Nanobody design against a type II toxin-antitoxin system HicA family toxin

Target sequence (possibly one domain of the toxin): MSTSEFIEEVKKLGYKVRWSHKNVSKRKTKIQLFPSGKKQPIAWVFTNEMNSMRSLGVDNDLFELLVTYSLTPINQRGVT

Starting nanobody (numbered sequentially, like the target): QVQLQESGGGLVQAGGSLRLTCALSERSFGVLVLGWFRQPPGKEREFVASLSRRRGSTHYTDSVKGRFTISRDNAENTLYLQMNSLKTEDTAVYYCAAIGPKYGDVYSFLRYWGQGTQVTVSS

This is the structural model for those sequences.
């Protein structure tokens, strides 16, 4: 699952996405997921780390997407 | 609790085929993603394939695409890995895994491993 594919699928579920760039190194990028109309994220993943996700009681459909993306090898996630 | 048991490993010539089987214990409630991982000799365990239970989507590491197929039976108690066109670099201990929110956080991916099955591909 590429990063663009992941974003597309989470948007289909009704979530907004924000890129959060905390850059001590140029490749540490976080994708934050927001329920519609909320200012607090419910989940996030790092695009450049495997097995790196966090969630705050997400539903099963979003959980499957988060896990699938987190298991995807970095070089298969597409150009960032 | 989910218990996992792999079988179907063995010695095979390069270009050959094997089908690995993963038996899930009595009930796998809360499992959302099923997967195969492998540990080559002297290397760390690496991702091979995954199957999303609700979405039905499959994903593969690039080195096995077009050669390996992950699937499950209708009862959802058995996971398969069909391995075709085997190469010597596919030699590893193969593990199945079961992942769901009921079984923890980020590290839950690695909590429910089987014992592994050895696959050895000779040239």
């Amino acid at each position: 699952m590429s990063t663009s594919e992941f974003i597309e699928e989470v948007k289909k579920l009704g979530y907004k996405v924000r890129w959060s760039h905390k850059n001590v190194s140029k490749r540490k990028t976080k994708i934050q997921l927001f329920p519609s109309g909320k200012k607090q994220p419910i989940a996030w993943v790092f695009t450049n780390e495997m097995n790196s996700m966090r969630s705050l009681g997400v539903d099963n459909d979003l959980f499957e997407l988060l896990v699938t993306y987190s298991l995807t090898p970095i070089n298969q996630r597409g150009v960032t | 609790q989910v218990q996992l048991q792999e079988s179907g490993g063995g010695l095979v010539q390069a270009g050959g085929s094997l089908r690995l089987t993963c038996a899930l214990s009595e009930r796998s409630f809360g499992v959302l993603v099923l997967g195969w991982f492998r540990q080559p000799p002297g290397k760390e365990r690496e991702f091979v394939a995954s199957l999303s239970r609700r979405r039905g989507s499959t994903h593969y590491t690039d080195s096995v695409k077009g050669r390996f197929t992950i699937s499950r039976d209708n009862a959802e108690n058995t996971l398969y890995l069909q391995m075709n066109s085997l190469k010597t670099e596919d030699t590893a201990v193969y593990y199945c895994a079961a992942i769901g929110p009921k079984y923890g956080d980020v590290y839950s991916f690695l909590r429910y491993w089987g014992q592994g099955t050895q696959v050895t591909v000779s040239s």

Every structure and every verdict on binding here comes from computation rather than experiment.

Variant 1. Ser52→Leu is computed to be unfavorable against the starting design, which remains the baseline. In CDR2, Ser52 hydrogen-bonds to target Thr68. Leucine cannot make that bond and may crowd the target helix, although the variant has no reliable pose to confirm this.

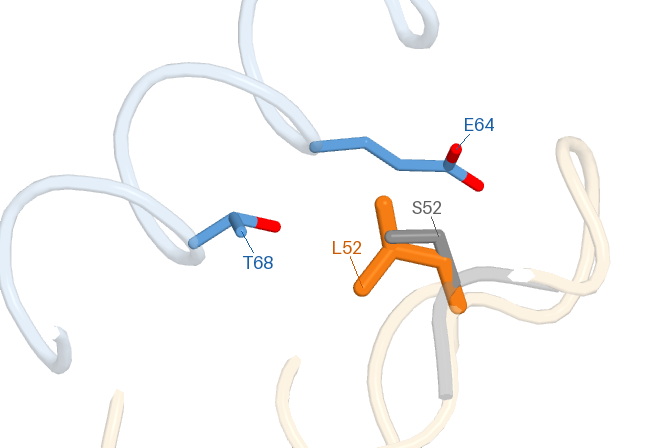
Ser52→Leu near target Glu64 and Thr68, with the old side chain in gray, the new one in orange and target residues in blue. The close-ups each come from a single predicted structure, whose polar contacts are dashed; the text goes by what most predictions agree on, which may be fewer bonds.

Variant 2. With Leu32→Asp/Ile99→Ser, the modelled interface deteriorates sharply. Leu32 in CDR1 lies against target Asn60, Phe63 and Glu64, and Ile99 in CDR3 against target Val67. The variant cannot be placed with confidence. Lost hydrophobic packing or a new negative charge near target Glu64 could be responsible.

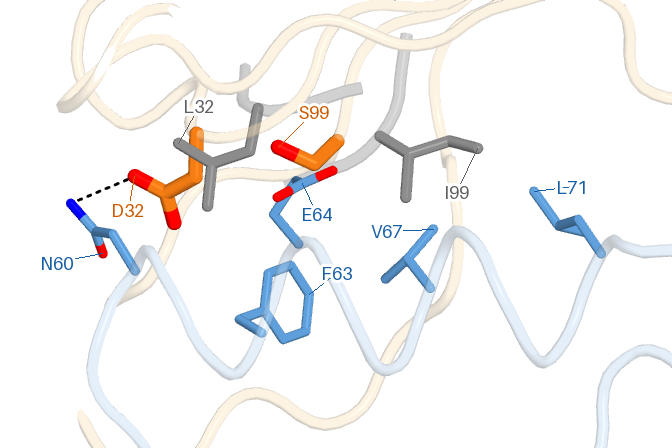
Leu32→Asp/Ile99→Ser with target Asn60, Phe63, Glu64, Val67 and Leu71.

Variant 3. Val33→Thr is computed to be strongly unfavorable. This CDR1 valine rests on target Glu64 and Val67. Threonine has nearly the same shape but replaces a methyl with a hydroxyl, and no dependable pose emerges, suggesting that the site needs a nonpolar group.

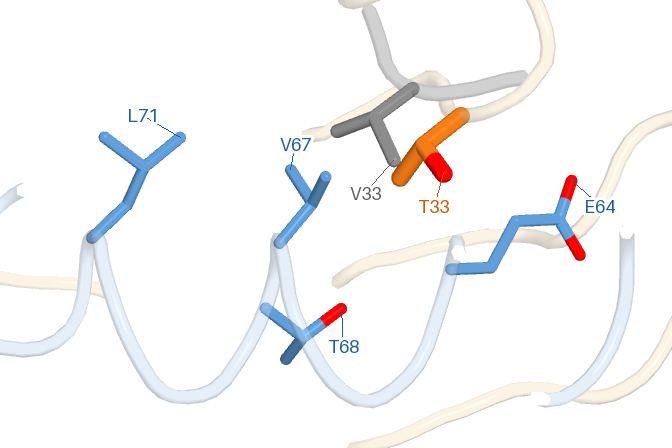
Val33→Thr with target Glu64, Val67, Thr68 and Leu71.

Variant 4. Leu32→Gly/Val33→Ile/Gly100→Pro makes the modelled interface deteriorate severely and leaves the pose uncertain. The mutations remove one side chain from the target helix, enlarge its neighbor and stiffen CDR3 where Gly100 only grazes target Phe63. Their effects cannot be separated.

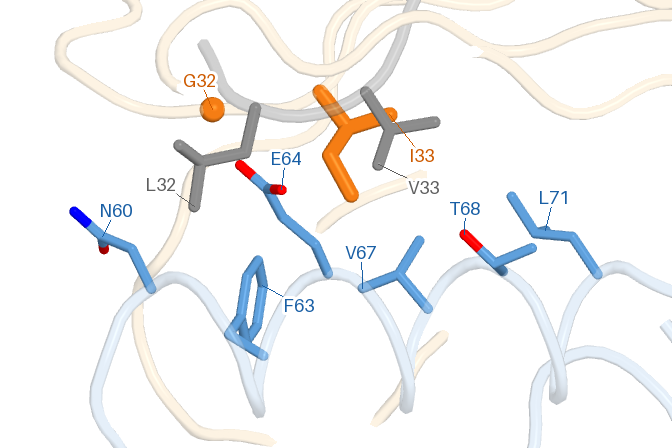
Leu32→Gly and Val33→Ile with target Asn60, Phe63, Glu64 and Val67.

Variant 5. Pro101→Arg is computed to be favorable and becomes the baseline. The CDR3 proline only brushes target Asn60 and Phe63, whereas arginine packs against Phe63 and hydrogen-bonds to Asn60 and the backbone of target Val58. Its reach and hydrogen-bond donors appear to suit this loop-to-helix junction. Binder Val106 also gains a backbone bond with target Ser55 and contact with target Leu56.

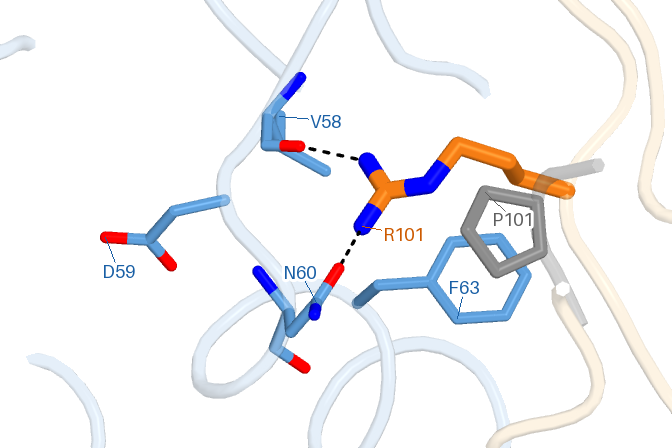
Pro101→Arg with target Val58, Asp59, Asn60 and Phe63.

Variant 6. Ser52→Thr/Val106→Phe leaves the modelled interface about level, so the baseline stays. Threonine touches target Glu64, as serine now does. In CDR3, phenylalanine keeps valine's backbone bond to target Ser55 and its packing on Leu56, with no new partner for the larger ring. Binder Arg55 loses its packing against target Glu64.

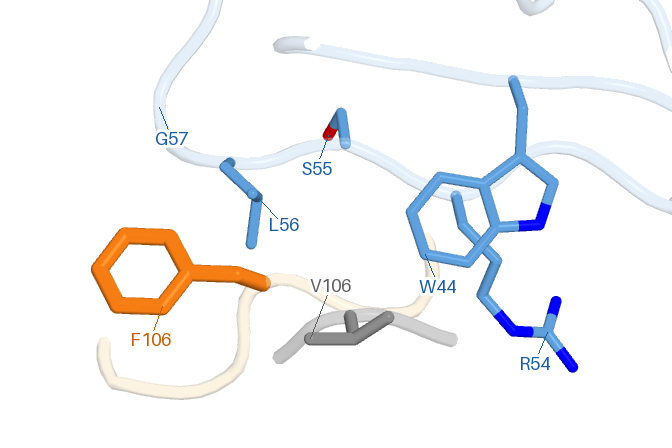
Val106→Phe with target Trp44, Arg54, Ser55 and Leu56.

Variant 7. Arg55→Tyr is computed to be highly unfavorable. This CDR2 arginine forms a salt bridge with target Glu9, lies along target Glu64 and Leu65, and makes a backbone hydrogen bond to Glu64. Tyrosine yields no trustworthy pose, probably because this acidic patch favors a flexible, positively charged side chain.

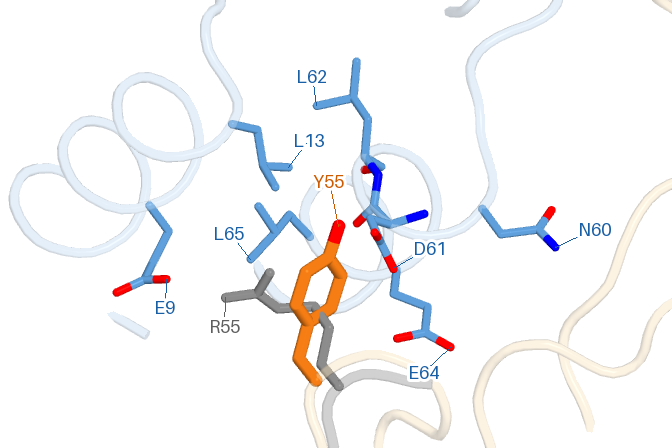
Arg55→Tyr, overlaid on the earlier design's pose, with target Glu9, Asp61, Glu64 and Leu65.

Variant 8. With Ser52→Thr/Tyr107→Glu/Phe109→Pro, the modelled interface improves, and all three mutations enter the baseline. Thr52 keeps the contact with target Glu64. In CDR3, Tyr107 leans on target Arg54, whereas Glu107 pairs backbones with target Ser55 and makes further hydrogen bonds to Ser55 and the Gly57 backbone. Phe109 covers target Asn51, Met53, Phe63, Val67 and Leu71, while proline retains only Met53.

Binder Ile99 now reaches target Leu71 and binder Arg111 reaches target Asn51, though binder Leu32 and Arg55 lose some helix packing. The new hydrogen bonds may outweigh these losses, but no mutation is isolated.

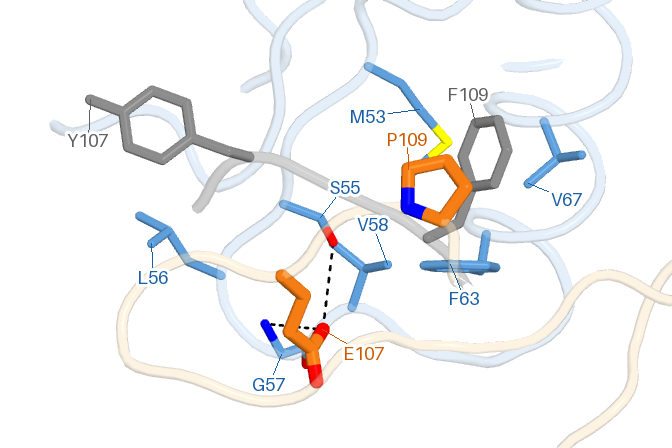
Tyr107→Glu and Phe109→Pro with target Met53, Ser55, Gly57, Phe63 and Val67.

Variant 9. Leu32→Asn/Val106→Ile/Glu107→Asn is computed to be unfavorable. Asn32 hydrogen-bonds to target Asn60 and still touches Phe63. Ile106 keeps target Trp44 and Arg54 but loses Leu56. Asn107 preserves the backbone pairing with target Ser55 while dropping glutamate's other bonds to Ser55 and Gly57. A looser grip on this target loop is a plausible cause.

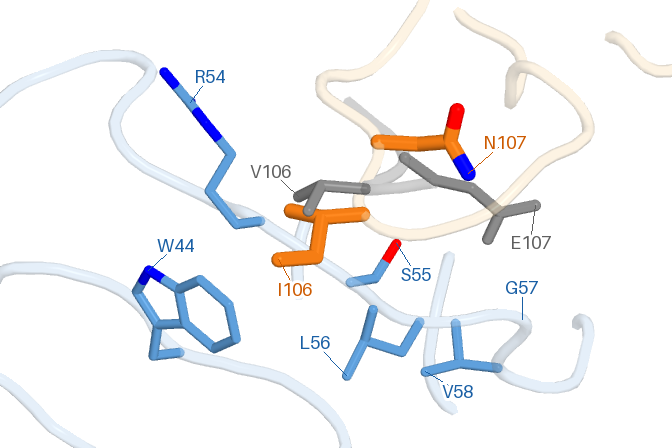
Val106→Ile and Glu107→Asn with target Trp44, Arg54, Ser55, Leu56 and Gly57.

Variant 10. Leu32→Trp/Asp105→Arg is computed to be roughly neutral and is not kept. Tryptophan meets the same target residues as leucine, Asn60 and Phe63. CDR3 position 105 only skims target Leu56 with either charge. Binder Arg54 gains packing on target Asp61, while binder Ile99 loses target Leu71.

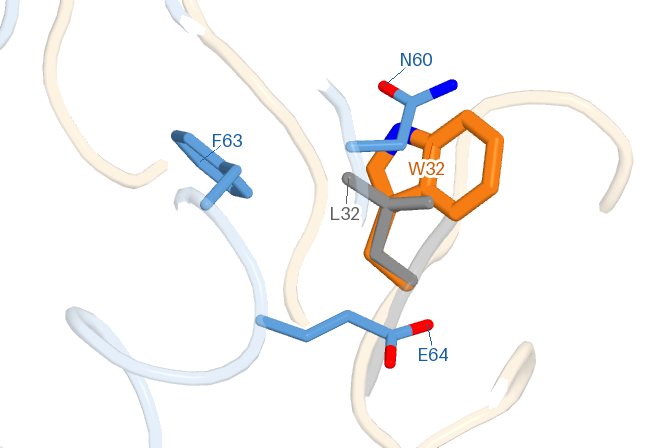
Leu32→Trp with target Asn60, Phe63 and Glu64.

Variant 11. Under Leu32→Val/Arg101→Phe, the modelled interface deteriorates greatly. The shorter Val32 keeps target Phe63 but misses Asn60. Phe101 hardly reaches Phe63 and cannot replace arginine's hydrogen bonds to target Asn60 and the Val58 and Asp59 backbones. Binder Val33, Phe37 and Val106 also lose contacts, so the damage extends beyond the mutated sites.

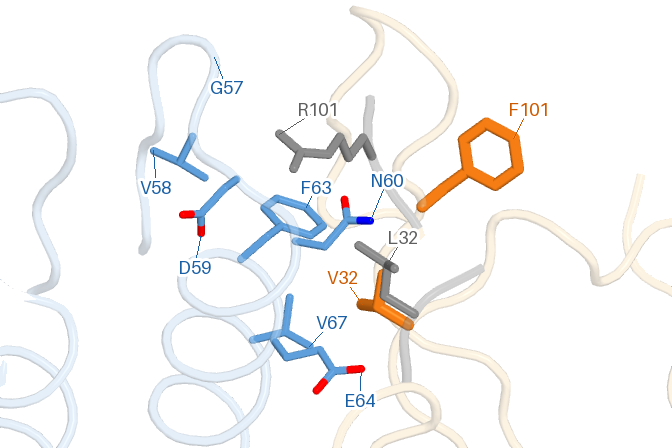
Leu32→Val/Arg101→Phe with target Val58, Asp59, Asn60 and Phe63.

Variant 12. Val33→Ser/Arg111→Pro is computed to be very unfavorable. The small, polar Ser33 loses target Glu64 and scarcely touches Val67. In CDR3, Pro111 gives up arginine's hydrogen bond and packing with target Asn51. Binder Phe47 and Ile99 both come off target Leu71, suggesting a broader loosening of the hydrophobic contact.

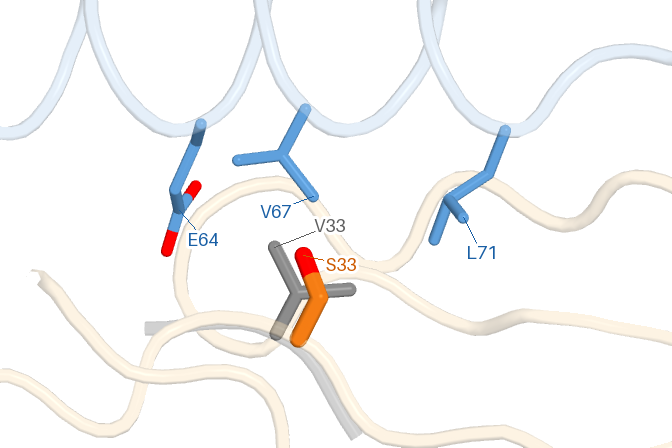
Val33→Ser with target Glu64, Val67 and Leu71.

Variant 13. Val33→Thr, now on the variant 8 baseline, makes the modelled interface deteriorate, though less than in variant 3. Threonine keeps target Val67 but loses Glu64, which binder Leu32 picks up. A hydroxyl again seems a poor substitute for valine's methyl.

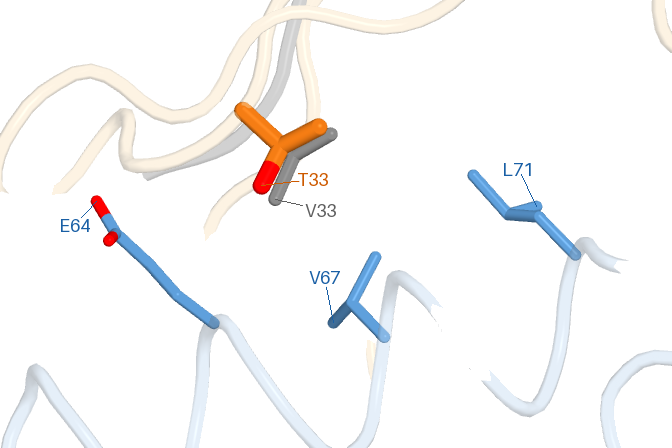
Val33→Thr with target Glu64, Val67 and Leu71.

Variant 14. Arg101→Leu is computed to be unfavorable. Leucine makes none of arginine's hydrogen bonds and only grazes target Phe63. Neighboring binder Lys102 takes over the contacts with target Val58, Asn60 and Phe63, but binder Phe37 loses target Leu71 and binder Val106 loses target Leu56. The site appears to attract a long, basic side chain, with Lys102 an incomplete stand-in.

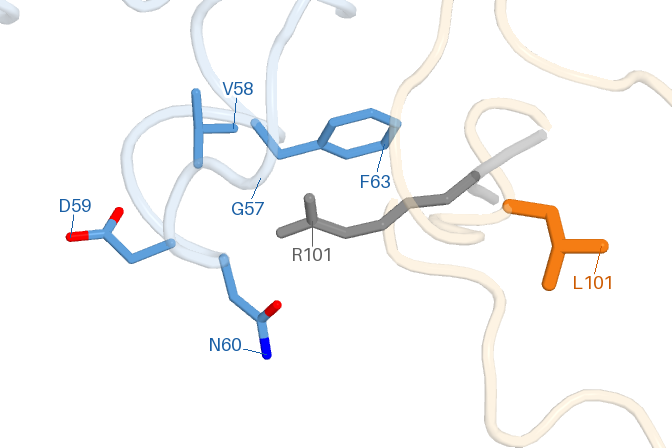
Arg101→Leu with target Val58, Asp59, Asn60 and Phe63.

Variant 15. Arg54→Asn leaves the modelled interface essentially unchanged, and the baseline holds. This CDR2 position trades a salt bridge with target Asp61 for a hydrogen bond, keeping its contact with target Asn60 and its backbone bond to Glu64. Gains and losses elsewhere are mixed. Positive charge seems dispensable at this binder position.

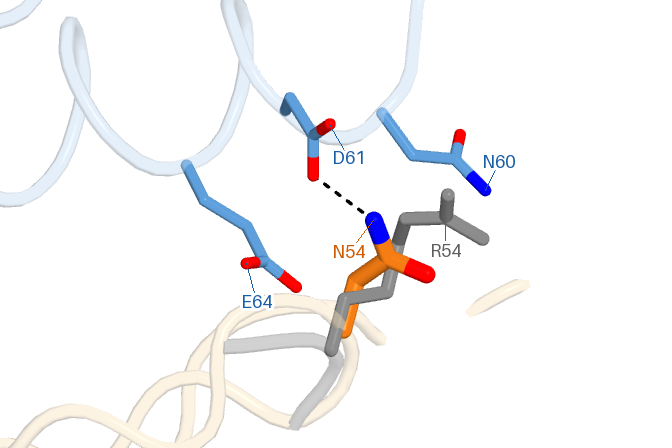
Arg54→Asn with target Asn60, Asp61 and Glu64.

Variant 16. The modelled interface deteriorates with Val33→Leu/Gly100→Val/Arg101→Lys. Leu33 keeps target Val67 and exchanges Glu64 for Leu71, which framework Phe47 loses. Val100, like glycine, makes only glancing contact with target Phe63. Lys101 reproduces arginine's contacts except the bond to the target Asp59 backbone. Either the altered packing or that missing bond could contribute, despite added contacts from binder Glu107.

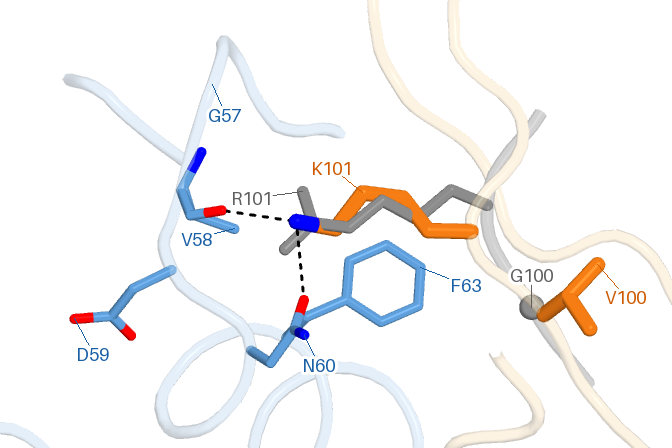
Gly100→Val and Arg101→Lys with target Val58, Asp59, Asn60 and Phe63.

Variant 17. Leu32→Asn/Arg54→His is computed to be favorable, and both mutations join the baseline. Asn32 hydrogen-bonds to target Asn60 and packs on Phe63 and Glu64. His54 gives up the salt bridge but lies against target Asn60 and Asp61, retaining the backbone bond to Glu64. Binder Arg55 gains packing on target Asp61, Glu64 and Leu65, perhaps because its neighbor is shorter. Binder Phe47 and His59 lose contact with target Pro73 and Met1, respectively. Asn32 also appears in the unfavorable variant 9, so its own contribution is uncertain.

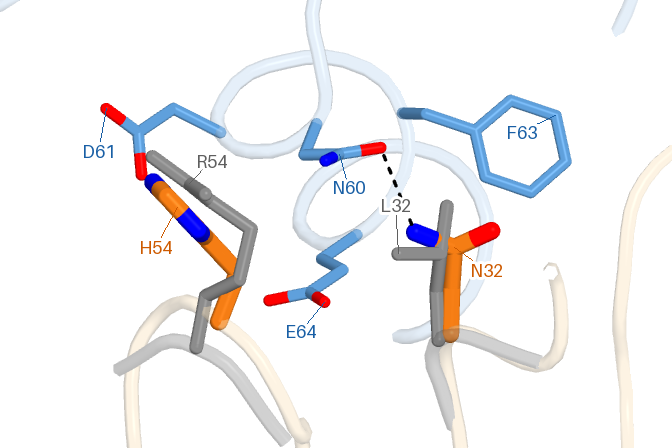
Leu32→Asn/Arg54→His with target Asn60, Asp61, Phe63 and Glu64.

Variant 18. Arg53→Leu is computed to make little difference and is not carried forward. The CDR2 arginine has only marginal contact with target Glu64. Leucine bonds to that residue through its backbone, so neither side chain seems to contribute much.

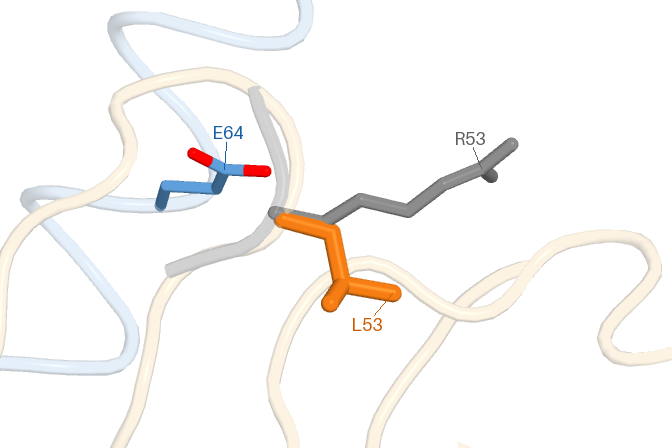
Arg53→Leu with target Glu64.

Variant 19. With His54→Arg/Glu107→Tyr, two reversions, the modelled interface deteriorates. Binder Arg54 regains its salt bridge with target Asp61, but binder Arg55 loses its packing on target Asp61, Glu64 and Leu65. Tyr107 keeps the backbone pairing with target Ser55 and touches Leu56, yet lacks glutamate's other bonds to Ser55 and Gly57. Either reversion may account for the decline.

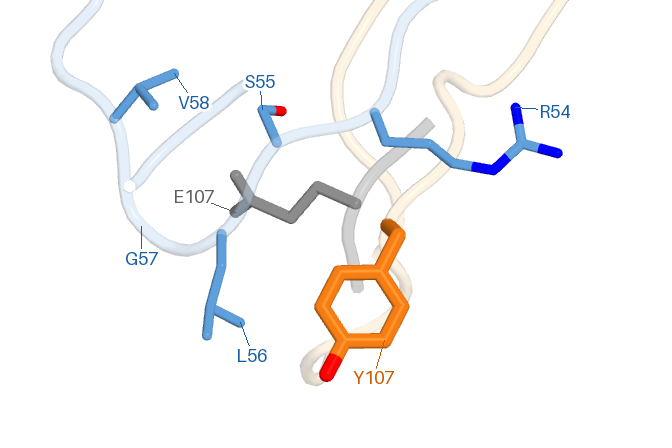
Glu107→Tyr with target Arg54, Ser55, Leu56 and Gly57.

The best design overall is variant 17, which differs from the start by Leu32→Asn/Ser52→Thr/Arg54→His/Pro101→Arg/Tyr107→Glu/Phe109→Pro. Its modelled interface is greatly improved and is predicted with confidence.

Final nanobody: QVQLQESGGGLVQAGGSLRLTCALSERSFGVNVLGWFRQPPGKEREFVASLTRHRGSTHYTDSVKGRFTISRDNAENTLYLQMNSLKTEDTAVYYCAAIGRKYGDVESPLRYWGQGTQVTVSS

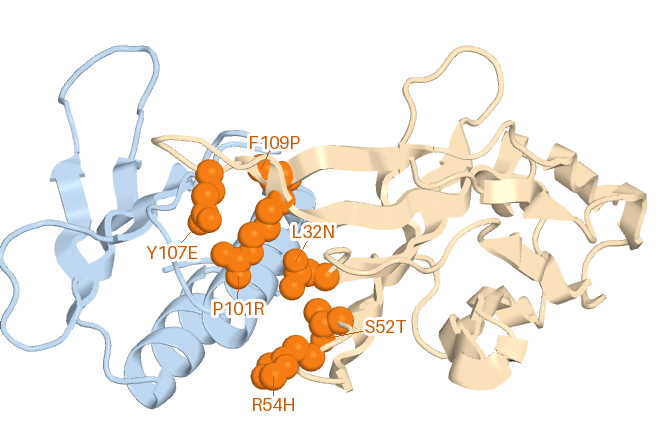
The whole final complex, with the target in pale blue, the binder in pale orange and side chains that differ from the start as orange spheres.

The predictions favor a binder that covers the target helix from Asn60 to Leu71 and grips the loop before it. The helix's hydrophobic part, target Val67 and Leu71, suits nonpolar side chains: binder Val33, Ile99 and framework Phe37 and Phe47. The acidic patch of target Glu9, Asp61 and Glu64 favors arginine at binder position 55. Beside it, the best design has a compact threonine at 52, histidine at 54 and an asparagine at 32 that bonds to target Asn60.

On the target loop, the predictions favor a long hydrogen-bond donor at binder position 101, with arginine the best tried, and an acceptor at 107, where glutamate engages target Ser55 and Gly57. Binder Val106, Pro109 and Arg111 complete this contact. Binder positions 53 and 105 appear tolerant, and extra bulk at 32 or 106 shows no computed benefit. The results argue against polar residues at 33, leucine at 52, tyrosine at 55 and hydrophobic residues at 101, and, less firmly because other mutations accompany them, against replacing Ile99, Glu107 or Arg111.